# Substitutions in a minibinder against a bacterial DUF501 domain-containing protein

Target sequence: MITTLTPTQLDMIARQLGREPRGLVGIAHQTADGIPTVLQIRSLVDNRPFPTLFWLCSKDLYRAIAEIETSGWVKQIELEIQQDETLREAFRQNHVSYVAQRWQLMHPQDREQIEQLGFTRLFEQYGIGGISQWDKVRCLHMQYAHHLCGENVIGQRMDAEFGLQSLKIRI

Starting binder sequence: MTKEEVLEKMREYIRDFAENAGEDDREYVWGKRIDDDEDDIIQSMWQLLEFYRMMSGDDEEYDKIFELIMAFDQLEEEEDEDEDE

Here is the predicted structure of the unmutated complex.
């Protein structure tokens, strides 16, 4: 899950992104060849919050997912969530698990400072993709990043319909 | 500010990023179809917030984006409370 980053891994991430990212904790998911696809990030960087725990870092995945987002698929899956109670409850549980895991993995200093800065509600009520309305999907990049690190019904559907798990990933 | 005024400011930030960012940076912020869909605007704003925090380090821009996102969410919350009973 979380690994101690080697200089080679840090260099690879910087080459992927074109710069060294701020708030990097580690690699949450990588290909069999060791190419990072999901990064774990700090909840605070310079006292600035972000509720995303798992950040997608592969440009190949970004491009493929952007095509899915442009197709209107997000609105279709949101309608399914509204009409299918089993799917809606499973998705709600994905947000519940994400929020719980974000607290569990949170750096102790960030946990303490989040309370002092008044950001507790942000980390209690905002789920995957910064969503406070847990029947909305919005950002497939954040859903897929979660799927690669745990259970996410949106990412499972994306694999089934679009074959993203077979996509060739490069730096 | 009204909800529509907040959305219009959000569109300005998204368009400015789309026009001025390098090709590689644009891969991280979805903004190709943002003119009318509220959910697409909000998604793009969260991606911008993440970009400025993670990649750019431009804390002044982060603060402006964050303020708009929180303002929008508060206006949505107030709307729901006034309508729900």
């Amino acid at each position: 899950m979380i690994t101690t980053l080697t200089p080679t891994q840090l260099d690879m991430i910087a080459r992927q992104l074109g710069r060294e990212p701020r708030g990097l904790v580690g690699i949450a998911h990588q290909t069999a060849d060791g190419i990072p696809t999901v990064l774990q990030i700090r909840s605070l960087v310079d006292n600035r919050p972000f509720p995303t725990l798992f950040w997608l870092c592969s440009k190949d995945l970004y491009r493929a997912i952007a095509e899915i987002e442009t197709s209107g698929w997000v609105k279709q899956i949101e309608l399914e969530i509204q009409q299918d109670e089993t799917l809606r409850e499973a998705f709600r549980q994905n947000h519940v698990s994400y929020v719980a895991q974000r607290w569990q993995l949170m750096h102790p200093q960030d946990r303490e400072q989040i309370e002092q800065l008044g950001f507790t509600r942000l980390f209690e009520q905002y789920g995957i993709g910064g969503i406070s309305q847990w029947d909305k999907v919005r950002c497939l990049h954040m859903q897929y990043a979660h799927h690669l690190c745990g259970e996410n019904v949106i990412g499972q559907r994306m694999d089934a319909e679009f074959g993203l798990q077979s996509l060739k990933i490069r730096i | 500010m009204t909800k529509e005024e907040v959305l219009e400011k959000m569109r300005e930030y998204i368009r400015d990023f789309a026009e001025n960012a390098g090709e590689d940076d644009r891969e991280y912020v979805w903004g190709k179809r943002i003119d009318d869909d509220e959910d697409d605007i909000i998604q793009s704003m969260w991606q911008l917030l993440e970009f400025y925090r993670m990649m750019s380090g431009d804390d002044e821009e982060y603060d402006k984006i964050f303020e708009l996102i929180m303002a929008f969410d508060q206006l949505e919350e107030e709307e729901d409370e006034d309508e729900d009973e």

All structures shown here, and all gains, losses and neutral effects, are computed estimates rather than measurements.

## R53F

R53F is predicted to leave affinity essentially as it is, so the starting design remains the reference. In binder helix 3, R53 hydrogen-bonds to the target backbone at R42 and S43. Phenylalanine gives up these bonds but still packs against target V45 and F50, adding R22 as the pose shifts. Nonpolar contact may offset the polar loss.

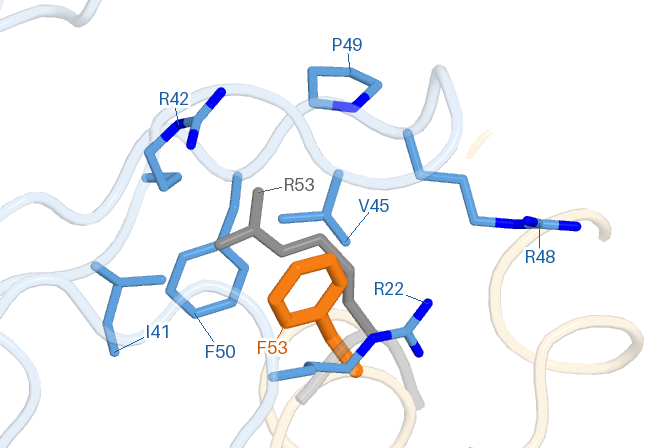
R53F near target R22, V45 and F50, with the old side chain in gray, the new one in orange and target residues in blue. Only one of the repeated predictions is pictured each time, with dashes for its possible hydrogen bonds; a bond that most other predictions lack is treated as absent in the text.

## I42L, E50A and R53V

Compared with the reference, I42L, E50A and R53V together are predicted to reduce affinity. All lie in helix 3. Leucine still touches target R138, but alanine forfeits the hydrogen bond to target W55, and valine those to the R42 and S43 backbone. The shorter side chains may underfill the surface around target F50.

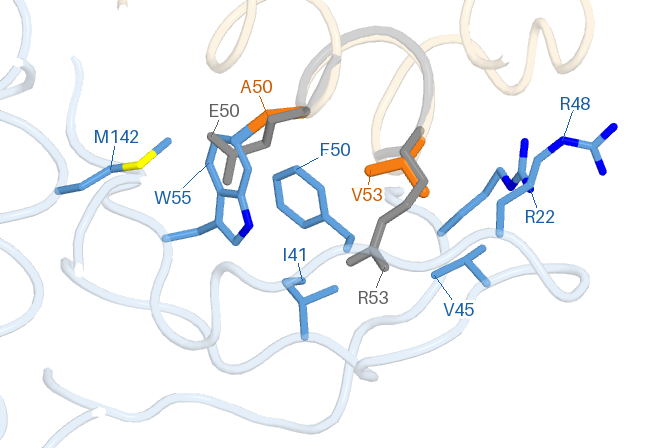
R53V and E50A near target V45, F50 and W55.

## M54I

The M54I mutant is predicted to be probably tighter than the starting design, and it becomes the reference. This helix 3 position keeps its backbone hydrogen bond to target R22 and its packing against I41 and W55, while isoleucine adds packing against R22. A branched, less flexible side chain may fit this nonpolar site better, although binder D24 loses its salt bridge to target K59.

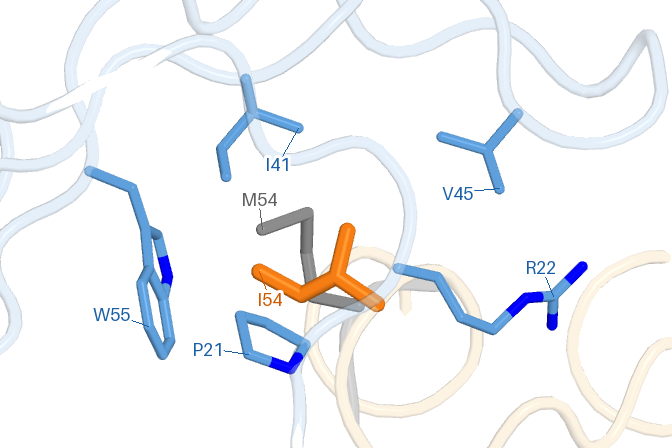
M54I near target R22, I41 and W55.

## D59E

With D59E, the modelled binder appears to bind about as tightly as the reference, which is retained. The longer acid in helix 4 keeps the salt bridge to target R48 and loses that to R22. Elsewhere, binder D24 regains its bridge to target K59, perhaps in compensation.

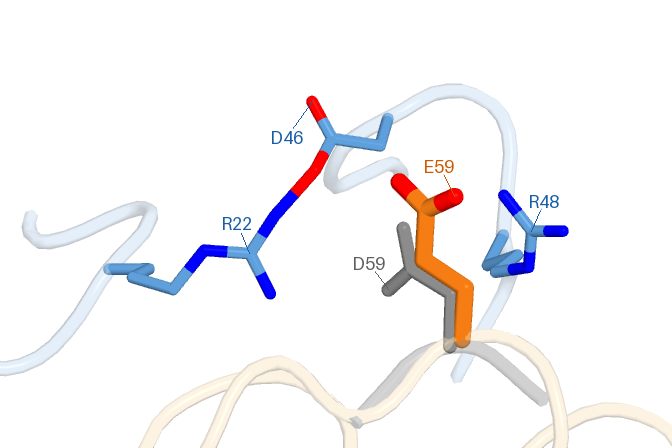
D59E near target R22, D46 and R48.

## E50Y

The binder with E50Y is a weaker predicted candidate than the reference. Tyrosine retains the glutamate's packing against target F50 and W55, reaches M142 and hydrogen-bonds to T52. However, binder Q47 and R53 lose hydrogen bonds to target H141 and the R48 backbone, suggesting that the large ring disturbs its neighbours in helix 3.

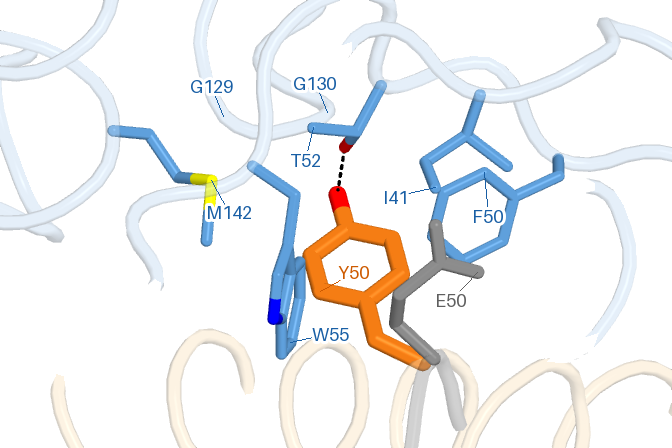
E50Y near target F50, T52, W55 and M142.

## S44A

S44A leaves predicted affinity about where it was and is not retained. Neither serine nor alanine at this helix 3 position makes lasting contact with the target. Binder D39 and R53 lose some contact, at little apparent cost.

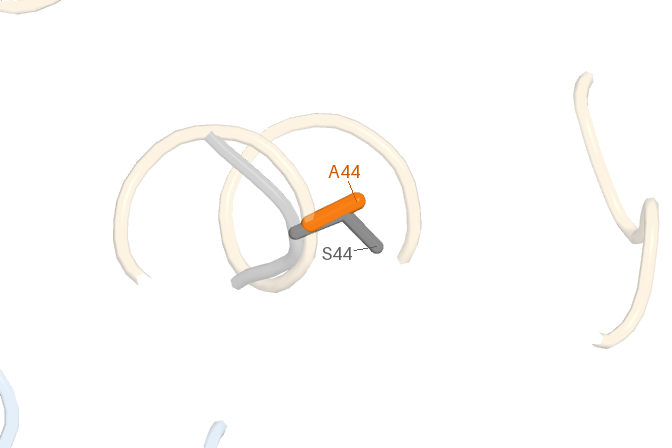
S44A, with no target residue close enough to be drawn.

## D25S, I42L and D59S

Relative to the reference, D25S, I42L and D59S are together expected to reduce affinity. Leucine preserves packing against target R138, but the serines remove salt bridges to target R19 from helix 2, and to R22 and R48 from helix 4. Losing acids opposite these arginines is a plausible cause, though no substitution is isolated.

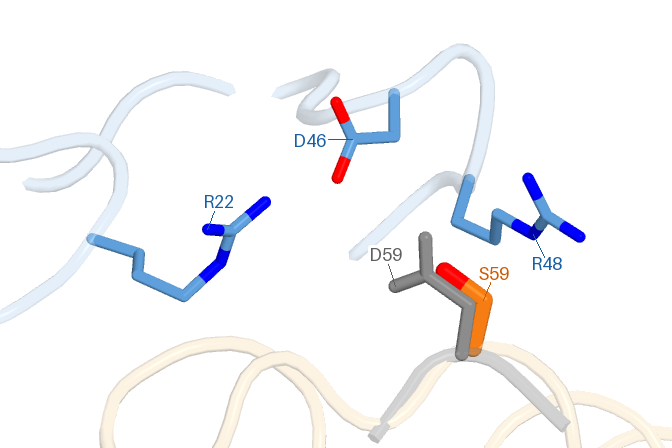
D59S near target R22, D46 and R48.

## D37E, I42V and Q43S

The mutant carrying D37E, I42V and Q43S is modelled as probably looser than the reference. The loop acid still pairs with target K75, and valine still touches R138. Serine, however, trades the glutamine's hydrogen bond to target E69 and packing against C139 for contact with R138. Shortening adjacent helix 3 residues may weaken the fit here.

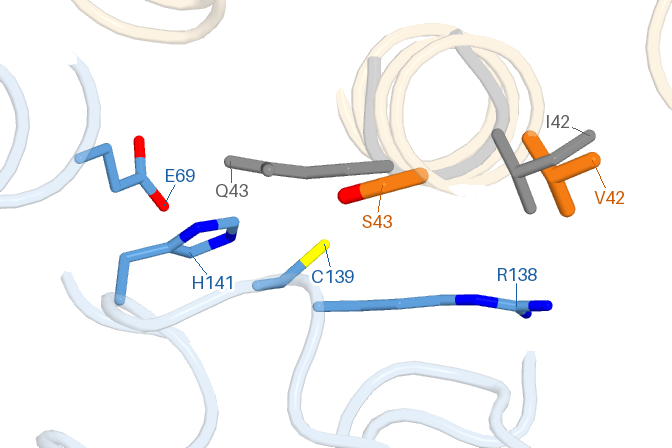
Q43S and I42V near target E69, R138 and C139.

## D39W, Q43E and R53K

With D39W, Q43E and R53K in helix 3, the modelled binder appears to bind less tightly. Tryptophan packs against target Q133 and R138 but abolishes salt bridges to K75, K136 and R138. Glutamate places a negative charge beside target E69, while lysine sits near R22 and R48 and loses most of the arginine's hydrogen bonds. Poorer charge matching probably contributes.

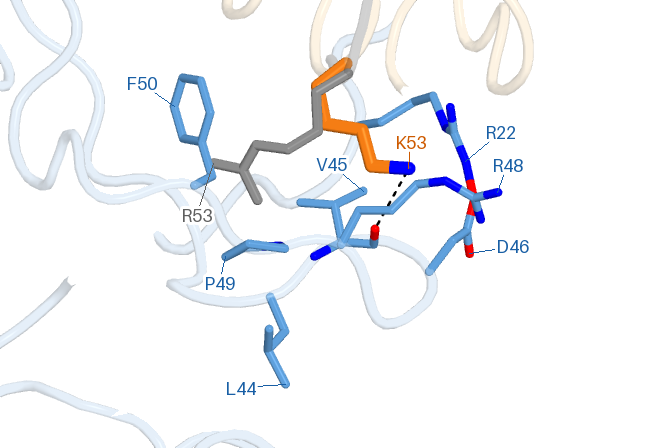
R53K near target R22, V45, R48 and F50.

## E50N, R53F and M55L

The binder with E50N, R53F and M55L is a stronger predicted candidate and becomes the reference. Asparagine keeps the contacts with target F50 and W55, and leucine those with L17, R19 and W55. Phenylalanine exchanges the arginine's side-chain hydrogen bonds for packing that extends to target I41.

A less charged helix 3 may suit this largely nonpolar patch. Because R53F alone was neutral in the starting design, the gain cannot be assigned to it; the other substitutions, or the earlier M54I, may matter.

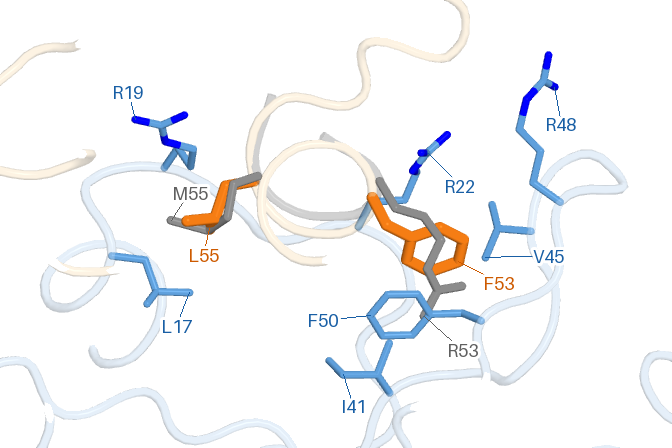
R53F and M55L near target L17, R19, I41, V45 and F50.

## D37S, I54P and D59E

D37S, I54P and D59E together greatly weaken predicted affinity. Serine loses the loop's salt bridge to target K75, and proline loses packing against P21 and I41 and could distort helix 3. D59E, which here keeps its bridges to target R22 and R48 and was neutral alone, is the least likely cause.

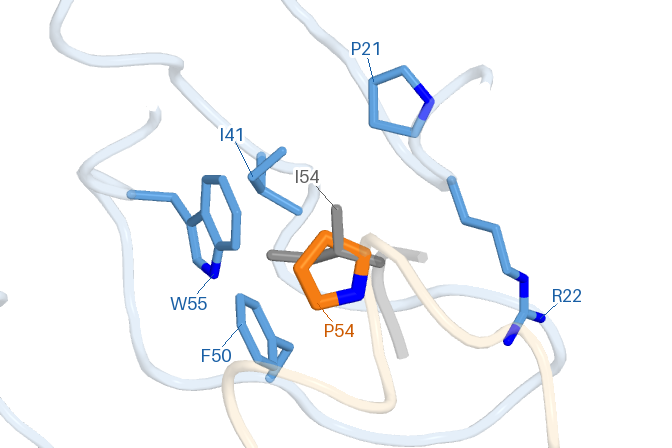
I54P near target P21, I41, F50 and W55.

## Y52K

Compared with the reference, Y52K is predicted to preserve affinity, and it is not carried forward. The helix 3 tyrosine only grazes target R22, and lysine makes no persistent contact, so the position seems peripheral. A new hydrogen bond from binder N50 to target T52 brings no evident benefit.

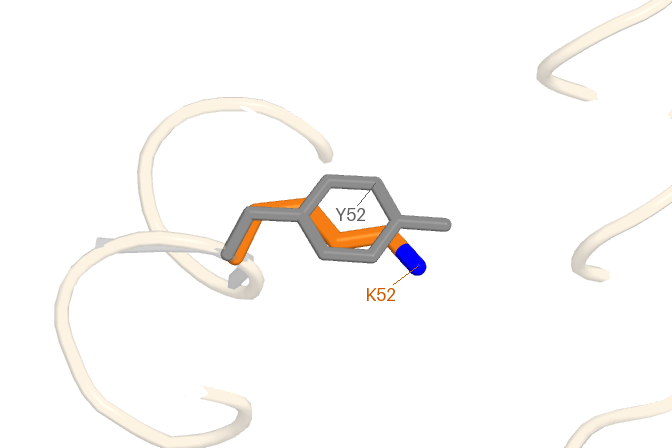
Y52K, with no target residue near enough to be drawn.

## E76H

The E76H mutant is probably indistinguishable from the reference in computed affinity and is set aside. In helix 4, glutamate scarcely reaches target Q133, whereas histidine packs against it and forms a hydrogen bond. At the interface edge, such a bond may merely replace one with water.

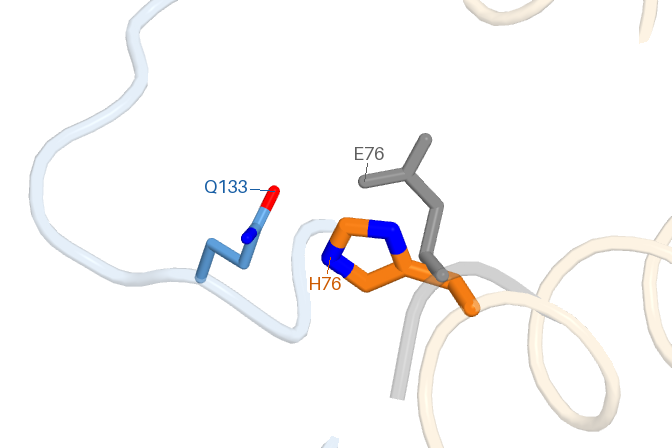
E76H near target Q133.

## W30N, F51Y and Y62L

With W30N, F51Y and Y62L, the modelled binder appears to bind far less tightly. Binder positions 30, in a loop, and 51, in helix 3, have little target contact before or after. Leucine in helix 4 still touches target R48 but lacks the tyrosine's hydrogen bond to the P49 backbone.

The pose shifts, breaking salt bridges from binder D25 to target R19 and from D37 to K75. The substituted residues' own contacts do not fully explain so large a decline.

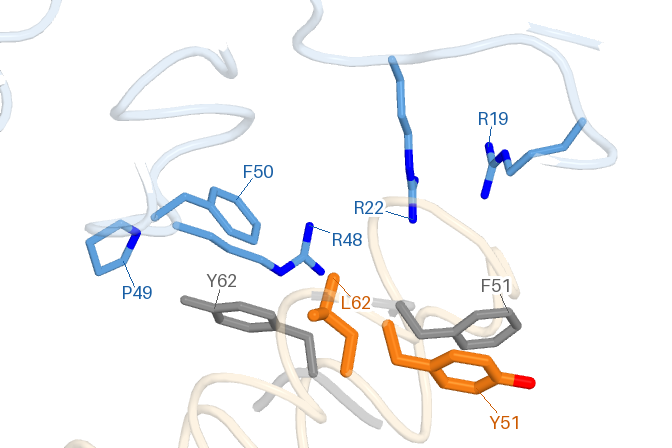
Y62L and F51Y near target R19, R48 and P49.

## E27W, Q47T and L55Y

The binder with E27W, Q47T and L55Y is a much weaker predicted candidate. Tryptophan in helix 2 loses the salt bridge to target R63, and threonine loses contact with C139 and H141. Tyrosine hydrogen-bonds to target W55 but gives up the contacts with R19. The pose shifts and binder Y28 leaves target W55 and K59, possibly crowded out by the new rings.

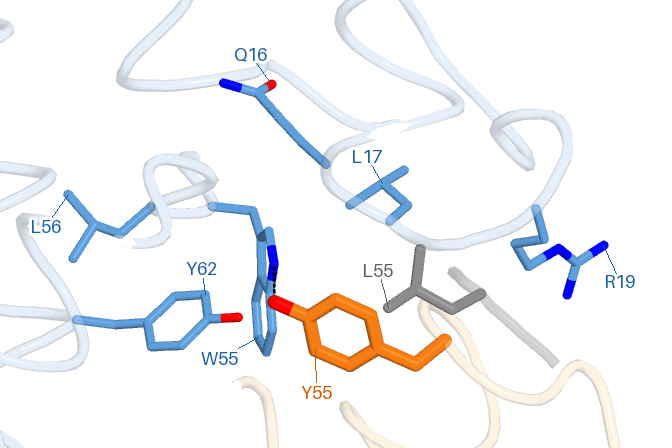
L55Y near target L17, R19 and W55.

## Q47M, D59Y and F66A

Q47M, D59Y and F66A together weaken predicted affinity. Methionine touches target H141 without the glutamine's hydrogen bond, and tyrosine replaces salt bridges to R22 and R48 with packing against V45, D46 and R48. Alanine vacates the nonpolar patch of target P49, F119 and L122. Helix 4 thus loses both charged and hydrophobic contacts, and either could matter.

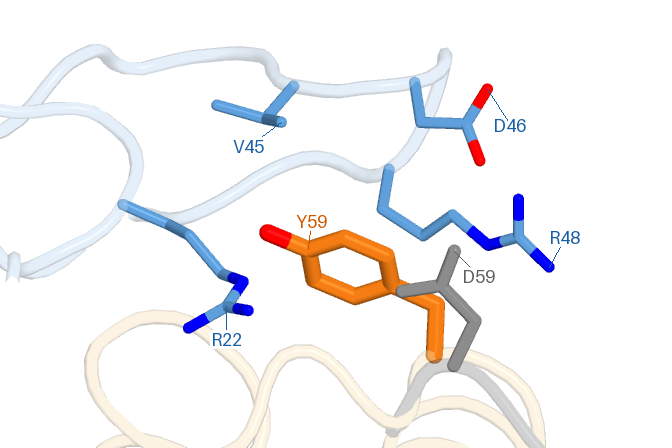
D59Y near target R22, V45, D46 and R48.

## Q43K

Q43K is predicted to preserve the affinity of the reference, which stays in place. Lysine in helix 3 turns the hydrogen bond with target E69 into a salt bridge and retains packing against C139. It also lies against the positively charged target R138, which may cancel the benefit.

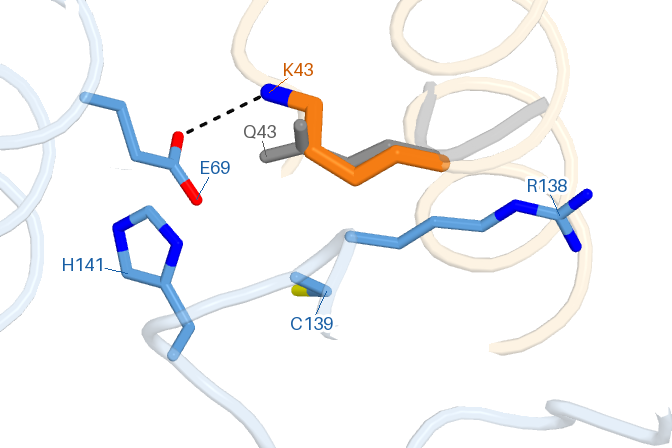
Q43K near target E69, R138 and C139.

## D25Q, Y28N and D80E

The mutant with D25Q, Y28N and D80E is modelled as probably far looser than the reference. Glutamine loses the salt bridge to target R19, and asparagine loses the ring's packing against target W55, K59 and Y62. Binder E27 also parts from target R63. The hydrogen bond that E80 gains to target Q133 apparently cannot offset this loosening of helix 2.

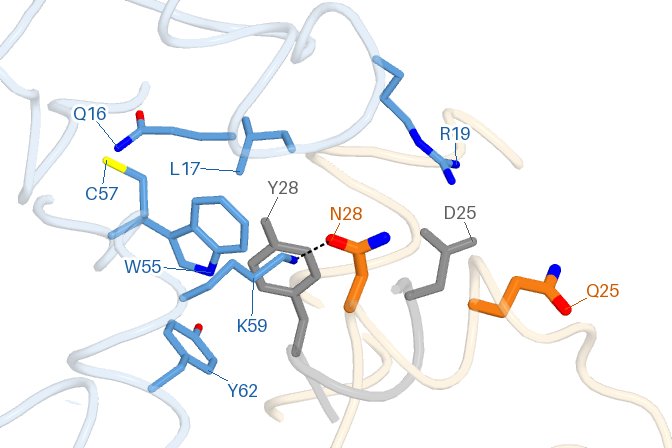
Y28N and D25Q near target R19, W55, K59 and Y62.

## The resulting design

The best design combines M54I with E50N, R53F and M55L. It is predicted to bind far better than the starting design, and its interface is modelled with confidence.

Final binder sequence: MTKEEVLEKMREYIRDFAENAGEDDREYVWGKRIDDDEDDIIQSMWQLLNFYFILSGDDEEYDKIFELIMAFDQLEEEEDEDEDE

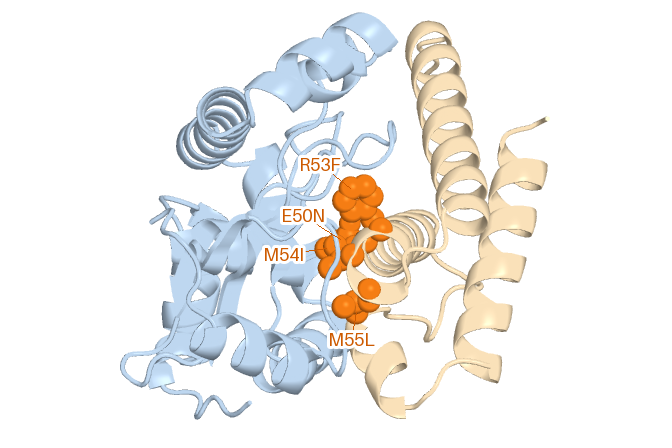
The final complex, with the target in pale blue, the binder in pale orange and side chains that differ from the start as orange spheres.

## What the target wants from a binder

The predictions favor a nonpolar centre on helix 3, with binder F53, I54 and L55 covering target L17, I41, V45, F50 and W55, and the modestly sized, neutral N50 alongside. Only isoleucine at 54 shows a benefit on its own. Aromatic side chains flank this centre: binder Y28 against target W55 and Y62, binder Y62 against target R48, and binder F66 against target P49, F119 and L122. Binder W46, M70 and D73 meet target Y126 but remain untested.

Around this centre, the predictions favor acids facing the target's basic residues: binder D25 opposite R19, E27 opposite R63, D37 and D39 near K75, and D59 opposite R22 and R48. Long polar side chains suit positions 43 and 47, beside target E69 and H141. Support for these preferences, and for the flanking aromatics, comes largely from combined substitutions.

The modelled results argue against tyrosine at 50 and, less directly, against proline at 54, tyrosine at 55, an acid at 43, and removal of the flanking rings or acids. The substitutions tried at peripheral positions 44, 52 and 76 make little predicted difference.